# Antibody variants against a MoaD family protein

The target was a MoaD family protein from Candidatus Methanomethylicaceae.

Target sequence: MRVKAEFFADLREKVGCPVKEVDFPGRTVLDLVAEIDALSGGGFMRHIVEGGRLKDLVKVLVNGRDIRGISGLYTELKEGDVVSFFPPVAGG

Starting antibody Fv, with VH and VL each numbered sequentially: VH: EVQLVQSGAEVKKPGESLKISCKGSGYTFQAYWIGWVRQMPGKGLEWMGMINTRSGTAYYSEKFKVQVTISADKSISTAYLQWSSLKASDTAMYYCARNDYRRPFGLYYWGQGTLVTVSS VL: DIVMTQTPLSLSVTPGQPASISCRSSQSLEVAPGLYPLHWYLQKPGQSPQLLIYEASKRFSGVPDRFSGSGSGTDFTLKISRVEAEDVGVYYCMQLGFFSGTFGQGTKVEIK

Backbone model:
């Protein structure tokens, strides 16, 4: 599956780019986060996930919709989806 | 059918190194994660950590983070649990288990276990 | 860390009678609306653990329909409608996140 990942604020530096096309074998936001973590040398996951869920104040949007209102990290993705990652508010 | 076959029982002395294995078959190995679970004699189950077999990235519980190394070789469909220096307190049964592509994460398919005995 | 507390720790059941095991977490396990990474395992004597119930209430493939799971938030229950001799062993509840997986202490079920 291929999706477009967008990174905001200091996440751009953690990943090394503001936008990345990601081709990965999974179906969910969590699978995407795991792929980005692997591509980034193992530092990305801990900024997004804690205890099997999104960290407080982290926001993830799929085509503009907050995944907390869908299925959280288990939200299913489709080919060509745009997934946006925001760190804690005010760069926190 | 999904199978996880673990390496045989080990009898070791304190200070020796050890690497035990978990070979997956009946599925695409790198599509799934492998977790490790310890059971000390007469005790309950303890989750140790897990590995993304595709990337080789391992995630550990705090208790085991510096005690063991989890690794995988996807070319031979095998995950590993490794100690650089065994202690008598490492005597236990060790299980590997695989997630399912279904969510949330869980330990869906289990290996038969590897008994590790560390005695002076 | 999320603490998982099982009650009772030991249960002696007359064959054919129901059994119920409680599992309580120290915080809500809800990872999305209605979605709980809470699983139930049976370890029969001398065997590896086997999955019975996943996601609080879903029966794993091949598990008899006398096993059922329920609960939400912090309180979960495994029920066996009619205990059989083959159901003896230790039952564990478990939650699993990326950096924190936690089993309950186990409930030993015996036939009396």
């Amino acid at each position: 599956m291929r999706v477009k990942a967008e990174f905001f604020a200091d996440l751009r530096e953690k990943v090394g780019c503001p936008v990345k096309e990601v081709d990965f074998p999974g179906r969910t936001v969590l699978d995407l986060v795991a792929e980005i973590d692997a591509l980034s040398g193992g530092g990305f996951m801990r900024h997004i996930v804690e205890g099997g869920r999104l960290k407080d104040l982290v926001k993830v949007l799929v085509n503009g919709r907050d995944i907390r209102g869908i299925s959280g990290l288990y939200t299913e993705l489709k080919e060509g989806d745009v997934v946006s990652f925001f760190p804690p508010v005010a760069g926190g | 059918e999904v199978q996880l076959v673990q390496s045989g029982a080990e009898v070791k002395k304190p200070g020796e190194s050890l690497k035990i294995s978990c070979k997956g078959s009946g599925y695409t190995f790198q599509a799934y994660w492998i977790g490790w679970v310890r059971q000390m004699p007469g005790k309950g189950l303890e989750w140790m950590g897990m590995i993304n077999t595709r990337s080789g990235t391992a995630y550990y519980s705090e208790k085991f983070k510096v005690q063991v190394t989890i690794s995988a070789d996807k070319s031979i469909s095998t995950a590993y649990l490794q100690w650089s220096s065994l202690k008598a307190s490492d005597t236990a049964m060790y299980y590997c288990a695989r997630n399912d592509y279904r969510r949330p994460f869980g330990l869906y398919y289990w290996g038969q276990g590897t008994l590790v005995t560390v005695s002076s | 860390d999320i603490v998982m507390t099982q009650t009772p720790l030991s249960l002696s059941v007359t064959p054919g009678q129901p059994a119920s095991i409680s599992c309580r977490s120290s915080q809500s396990l809800e990872v999305a609306p209605g979605l709980y990474p809470l699983h139930w395992y049976l370890q029969k004597p001398g065997q590896s653990p086997q999955l019975l119930i996943y996601e609080a209430s879903k029966r794993f493939s091949g598990v008899p329909d006398r096993f059922s799971g329920s609960g939400s938030g912090t309180d979960f229950t495994l029920k066996i409608s009619r205990v059989e001799a083959e159901d003896v062993g230790v039952y564990y509840c478990m939650q699993l996140g990326f950096f924190s997986g936690t089993f309950g202490q186990g409930t030993k079920v015996e036939i009396k």

All structures and outcomes described here were computed rather than measured, and real binding may differ.

1. With arginine in place of VL Phe98, predicted affinity fell far below that of the starting design, which served as the baseline. The phenylalanine, in CDR-L3, had rested against target Leu30 and Met45. The variant could not be placed reliably on the target, but a charged group was probably a poor partner for those two nonpolar side chains.

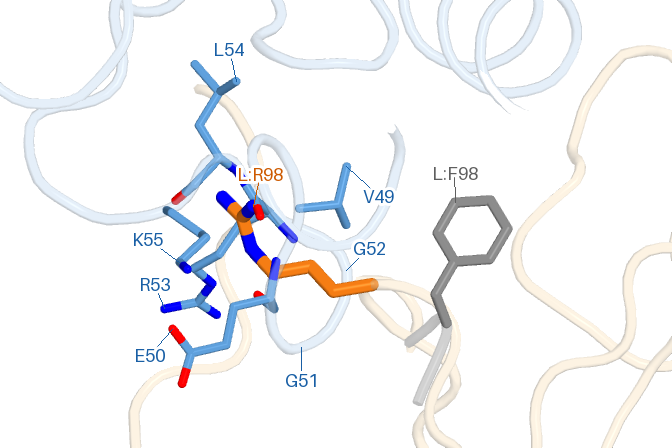
Arginine (orange) in place of VL Phe98 (gray), overlaid on the earlier pose, with target residues Val49 to Lys55 in blue. Throughout, dashed lines are the polar contacts of just the one model drawn; the text goes by what most predictions agree on, which may be fewer bonds.

2. Aspartate in place of VL Ala32 made a much poorer predicted binder. The alanine, in CDR-L1, had fitted against target Ser71, and the variant yielded no dependable complex. A carboxylate is larger than a methyl group and costly to strip of water, and either property may have counted against it.

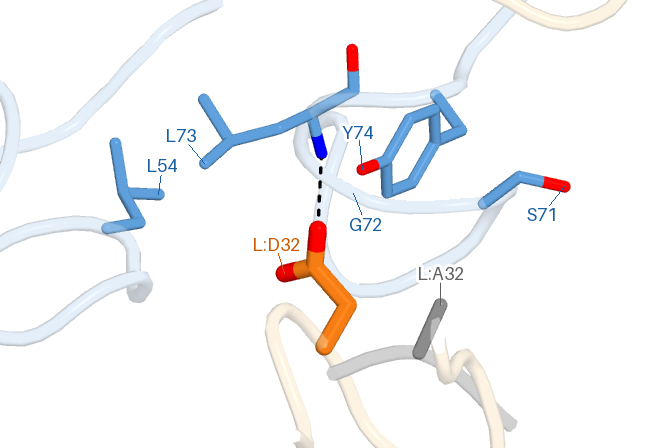
Aspartate in place of VL Ala32, with target Leu54 and Ser71 to Tyr74.

3. Tyrosine in place of VL Val31, together with tryptophan in place of VL Phe98, was far inferior by the score. The CDR-L1 valine had touched target Tyr74, and the phenylalanine target Leu30 and Met45. Both mutations added bulk, which suggested crowding, but the binding mode was uncertain and neither could be blamed individually.

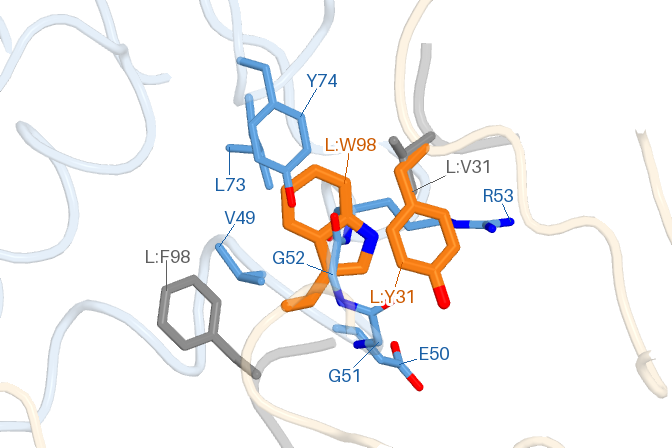
Tyrosine in place of VL Val31 and tryptophan in place of VL Phe98, overlaid on the earlier pose, with target Val49 to Arg53, Leu73 and Tyr74.

4. With tyrosine in place of VL Leu29, predicted affinity rose, and this design became the baseline. The CDR-L1 leucine had only grazed target Arg53, whereas the tyrosine lay against target Gly51. Glycine leaves the backbone exposed, plausibly offering a good surface for a flat ring. CDR-H3 contacts shifted too: VH Tyr101 left target Arg27 to hydrogen-bond with the backbone of target Pro25, VH Pro104 exchanged target Tyr74 for Leu30, and VH Phe105 reached target Gly52.

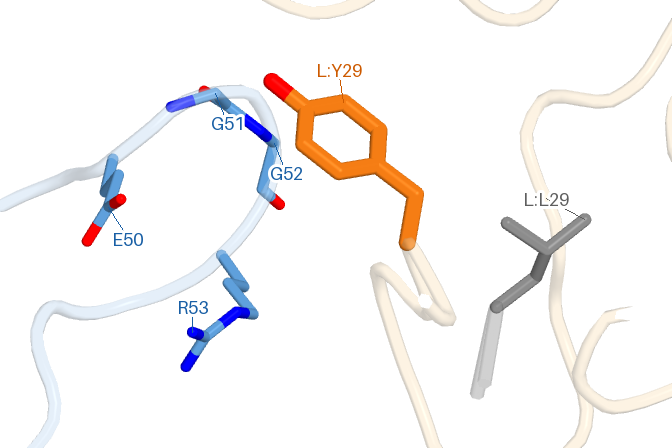
Tyrosine in place of VL Leu29, with target Glu50, Gly51, Gly52 and Arg53.

5. Histidine in place of VH Arg54 lowered predicted affinity sharply. The arginine, in CDR-H2, had formed a salt bridge with target Glu35, which a shorter and mostly neutral histidine would struggle to reproduce. No trustworthy structure emerged, so the reliance of this baseline on the ion pair was only an inference.

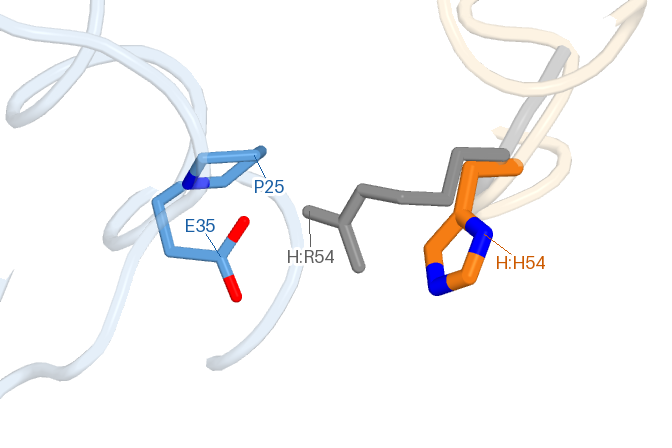
Histidine in place of VH Arg54, overlaid on the earlier pose, with target Pro25 and Glu35.

6. The design with leucine in place of VL Phe99 was a far poorer predicted binder. The CDR-L3 ring had covered Met45 and Arg46 on a target helix, and the variant had no well-defined placement. Since leucine is also hydrophobic, the reach or broad face of the ring probably mattered here.

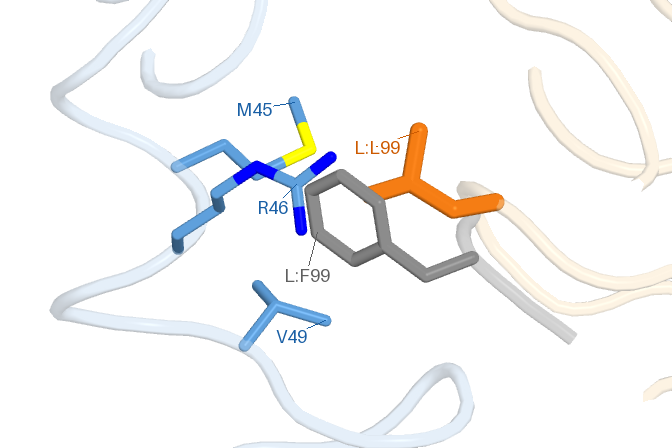
Leucine in place of VL Phe99, with target Met45, Arg46 and Val49.

7. Tyrosine in place of VH Asn52 was greatly inferior by the score. The CDR-H2 asparagine had made no consistent contact with the target, and the variant could not be docked with confidence. The larger ring may have been hard to accommodate in this baseline, but the contacts did not explain the result.

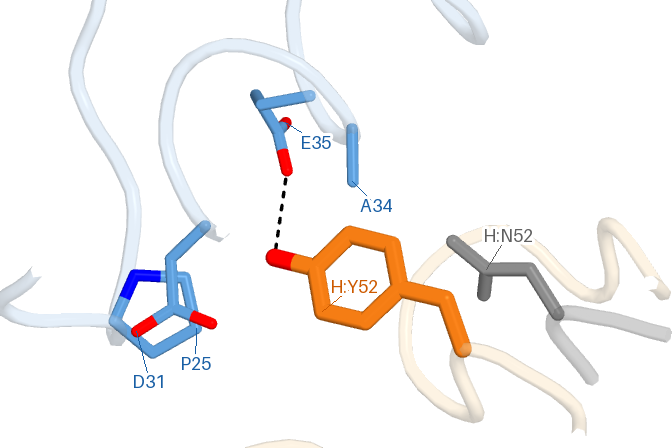
Tyrosine in place of VH Asn52, with target Pro25, Asp31, Ala34 and Glu35.

8. Tyrosine in place of VH Asn52, combined with valine in place of VL Phe98, gave a better predicted binder, and both mutations entered the baseline. Unlike the asparagine, the tyrosine engaged target Ala34 and Glu35, hydrogen-bonding to the latter. The valine kept the ring's contacts with target Leu30, Met45 and Val49, though not the backbone hydrogen bond to target Gly51. VH Trp33 gained a hydrogen bond to target Asp31, and VH Arg54 one to the backbone of target Asp23, while VH Tyr101 lost its bond to target Pro25.

   Only the valine separated this design from design 7, so it accounted for the difference between them, perhaps by letting the antibody settle in a way that made room for the tyrosine. It was never tested without that partner.

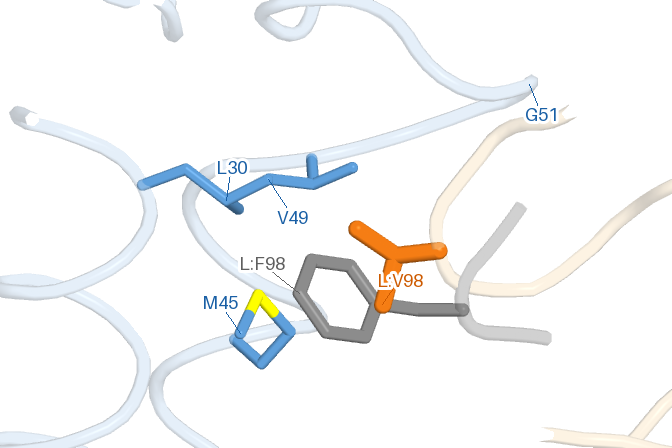
Valine in place of VL Phe98, with target Leu30, Met45, Val49 and Gly51.

9. With histidine in place of VH Arg54, predicted affinity was higher, and the mutation was carried forward. The arginine's salt bridge to target Glu35 and its bond to the target Asp23 backbone gave way to a hydrogen bond with Glu35, while contact with target Pro25 persisted. VH Gln30 also reached Pro25, and VH Tyr52 left Glu35 to touch target Asp31 and hydrogen-bond with the backbone of target Gly26. The same mutation had been very costly in design 5. Possibly the neighboring tyrosine now anchored CDR-H2 and made the salt bridge dispensable.

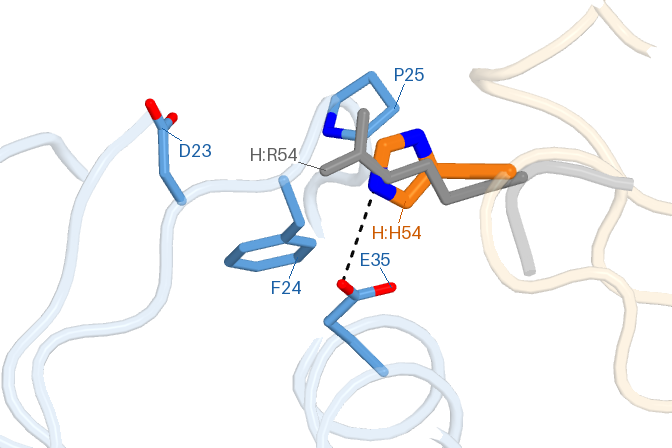
Histidine in place of VH Arg54, with target Asp23, Phe24, Pro25 and Glu35.

10. Phenylalanine in place of VH Tyr52, with asparagine in place of VL Ser28, lowered predicted affinity. The phenylalanine still met target Asp31 and Ala34 but had no hydroxyl to offer the backbone of target Gly26. In CDR-L1, asparagine merely brushed target Arg53, as serine had. Among other shifts, VH Arg103 lost contact with target Tyr74. The missing hydrogen bond was a plausible cause, although the two mutations were not tested separately.

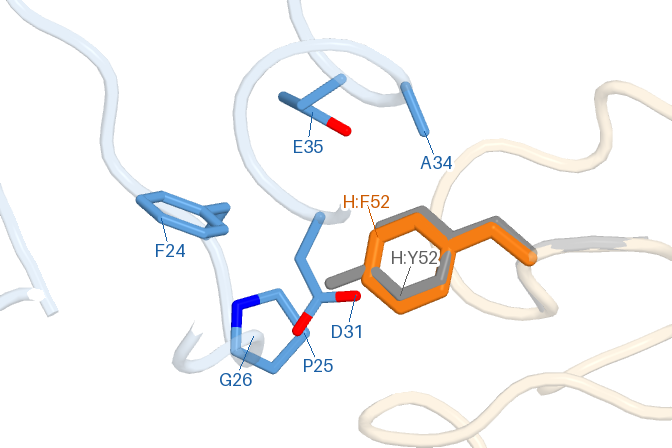
Phenylalanine in place of VH Tyr52, with target Phe24 to Gly26, Asp31, Ala34 and Glu35.

11. Valine in place of VH Phe105 left predicted affinity about the same, and the baseline stood. The CDR-H3 phenylalanine had touched target Leu30, Gly52, Leu73 and Tyr74, with a hydrogen bond from its backbone to Tyr74. Valine retained only the packing against Tyr74. New contacts of VH Pro104 with target Thr28 and of VL Val98 with target Leu30 may have offset the losses.

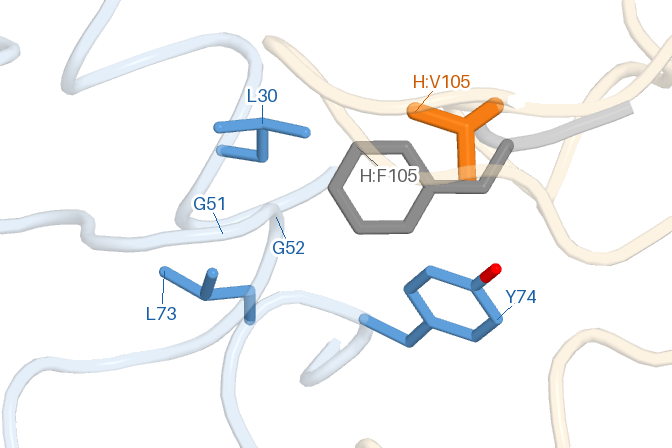
Valine in place of VH Phe105, with target Leu30, Gly51, Gly52, Leu73 and Tyr74.

12. Proline in place of VH Tyr101 was level with the baseline by the score and was not kept. This CDR-H3 tyrosine had both leaned on target Arg27 and hydrogen-bonded to it. Proline preserved the contact without the bond, while VL Tyr29 gained a bond to the backbone of target Gly51. Neither the ring nor the hydroxyl appeared essential at VH position 101.

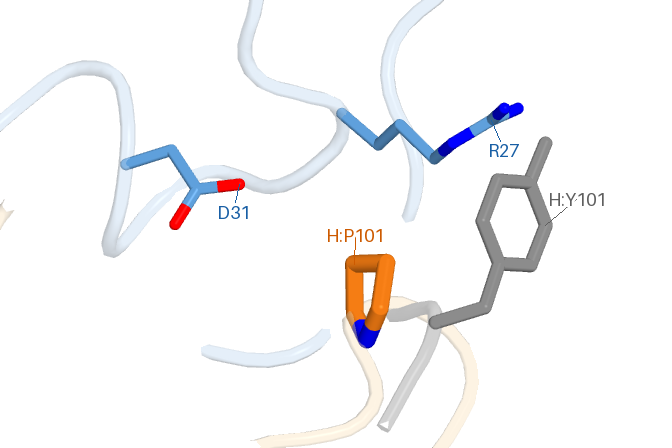
Proline in place of VH Tyr101, with target Arg27 and Asp31.

13. Leucine in place of VH Phe105 was superior by the score and joined the baseline. Leucine gave up target Leu73 but, unlike valine, held on to target Leu30 and Gly52 and kept both the packing and the backbone hydrogen bond with target Tyr74. As in design 11, VH Pro104 gained target Thr28, and VL Val98 replaced VH Trp33 against target Leu30. Leucine may have been compact enough to allow these adjustments, yet long enough to keep most of the ring's contacts.

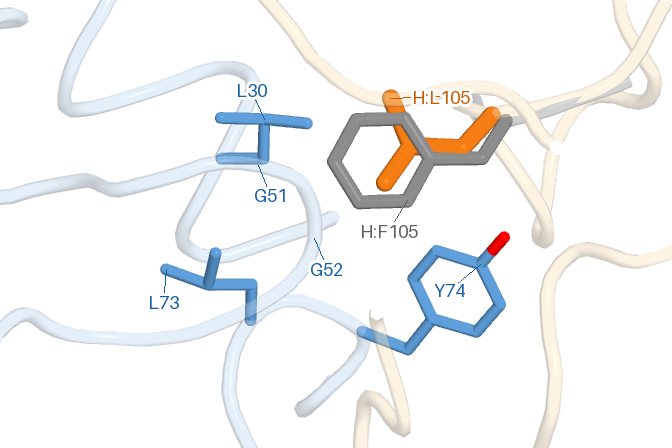
Leucine in place of VH Phe105, with target Leu30, Gly51, Gly52, Leu73 and Tyr74.

14. With arginine in place of VH Thr28, predicted affinity was essentially unchanged, so threonine stayed. This CDR-H1 position had lacked a stable contact, whereas the arginine reached target Pro25, and VH Tyr101 gained a hydrogen bond to the backbone of target Gly26. The cost of ordering a long, flexible side chain may have cancelled any benefit.

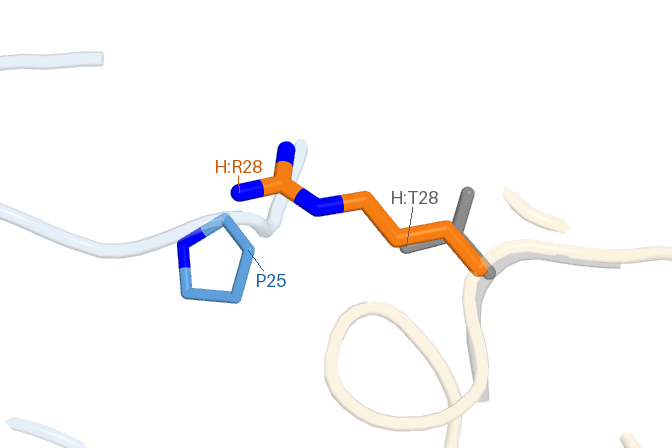
Arginine in place of VH Thr28, with target Pro25.

15. Serine in place of VH Tyr101 gave a comparable predicted binder and was not adopted. The ring's packing against target Arg27 was exchanged for a hydrogen bond to the same residue. Together with design 12, this suggested a position that accepted quite different side chains.

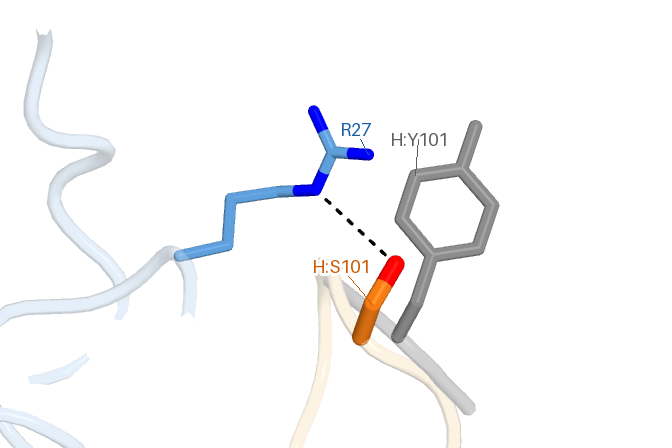
Serine in place of VH Tyr101, with target Arg27.

16. Tyrosine in place of VH His54 was about equal by the score, leaving the baseline as it was. In this baseline the histidine touched only target Pro25. Tyrosine added contacts with target Phe24 and Glu35 and a hydrogen bond to the backbone of target Asp23. Why the wider footprint brought no advantage was not evident from the contacts.

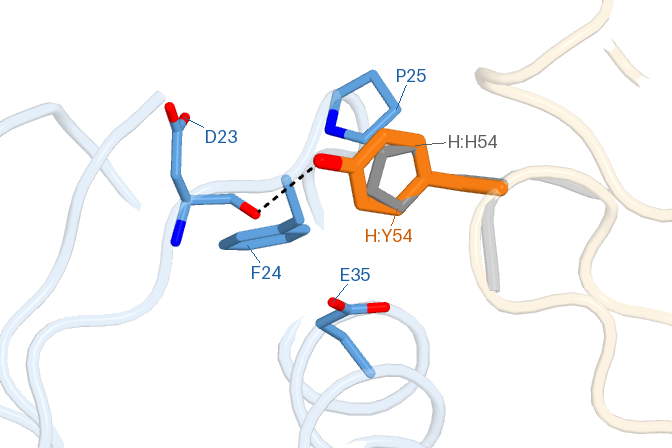
Tyrosine in place of VH His54, with target Asp23, Phe24, Pro25 and Glu35.

17. With tyrosine in place of VL Leu35, predicted affinity held roughly steady, and leucine was retained. The CDR-L1 leucine had lain against target Tyr74, but its replacement found no lasting contact. VL Glu55 instead touched and hydrogen-bonded to Tyr74, while VH Leu105 lost its backbone bond to that residue. These gains and losses seemed to balance.

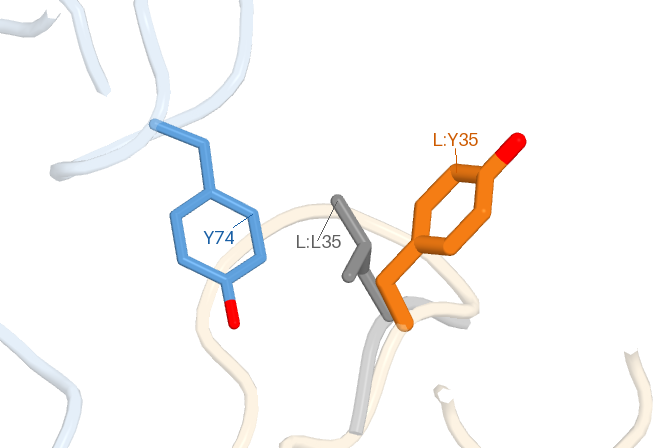
Tyrosine in place of VL Leu35, with target Tyr74.

Design 13 was the best overall and a far better predicted binder than the start. It carried Tyr52, His54 and Leu105 in VH, and Tyr29 and Val98 in VL, and its interface was modelled with confidence.

Its sequence: VH: EVQLVQSGAEVKKPGESLKISCKGSGYTFQAYWIGWVRQMPGKGLEWMGMIYTHSGTAYYSEKFKVQVTISADKSISTAYLQWSSLKASDTAMYYCARNDYRRPLGLYYWGQGTLVTVSS VL: DIVMTQTPLSLSVTPGQPASISCRSSQSYEVAPGLYPLHWYLQKPGQSPQLLIYEASKRFSGVPDRFSGSGSGTDFTLKISRVEAEDVGVYYCMQLGVFSGTFGQGTKVEIK

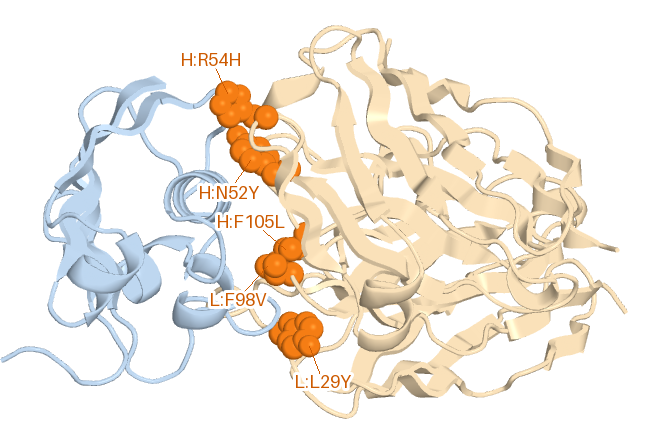
The whole final complex, with the target in pale blue, the antibody in pale orange and the side chains that differ from the start as orange spheres.

The predictions favored nonpolar side chains of well-matched size around target Leu30, Met45 and Tyr74. These were an aromatic ring at VL 99, valine at VL 98 when paired with VH Tyr52, and leucine rather than phenylalanine or valine at VH 105. In CDR-L1 they favored tyrosine at VL 29 over target Gly51 and Gly52, and a small, uncharged alanine at VL 32 beside target Ser71.

On the more polar side of the site, they favored tyrosine at VH 52, with its ring on the target helix and its hydroxyl at the backbone of target Gly26. Histidine was preferred to arginine at VH 54 only once VH Tyr52 and VL Val98 were present, and tyrosine served about as well. VH Trp33, Tyr59 and Arg102 supplied polar partners for target Asp31, Asp37 and Glu76, respectively, although they were never varied. VH 28, VH 101 and VL 35 tolerated the mutations tried without benefit.

The predictions argued against arginine at VL 98, aspartate at VL 32, leucine at VL 99, and enlarging VL 31 and VL 98 together. They also disfavored VH Tyr52 while VL 98 remained phenylalanine, so those two positions were best chosen as a pair.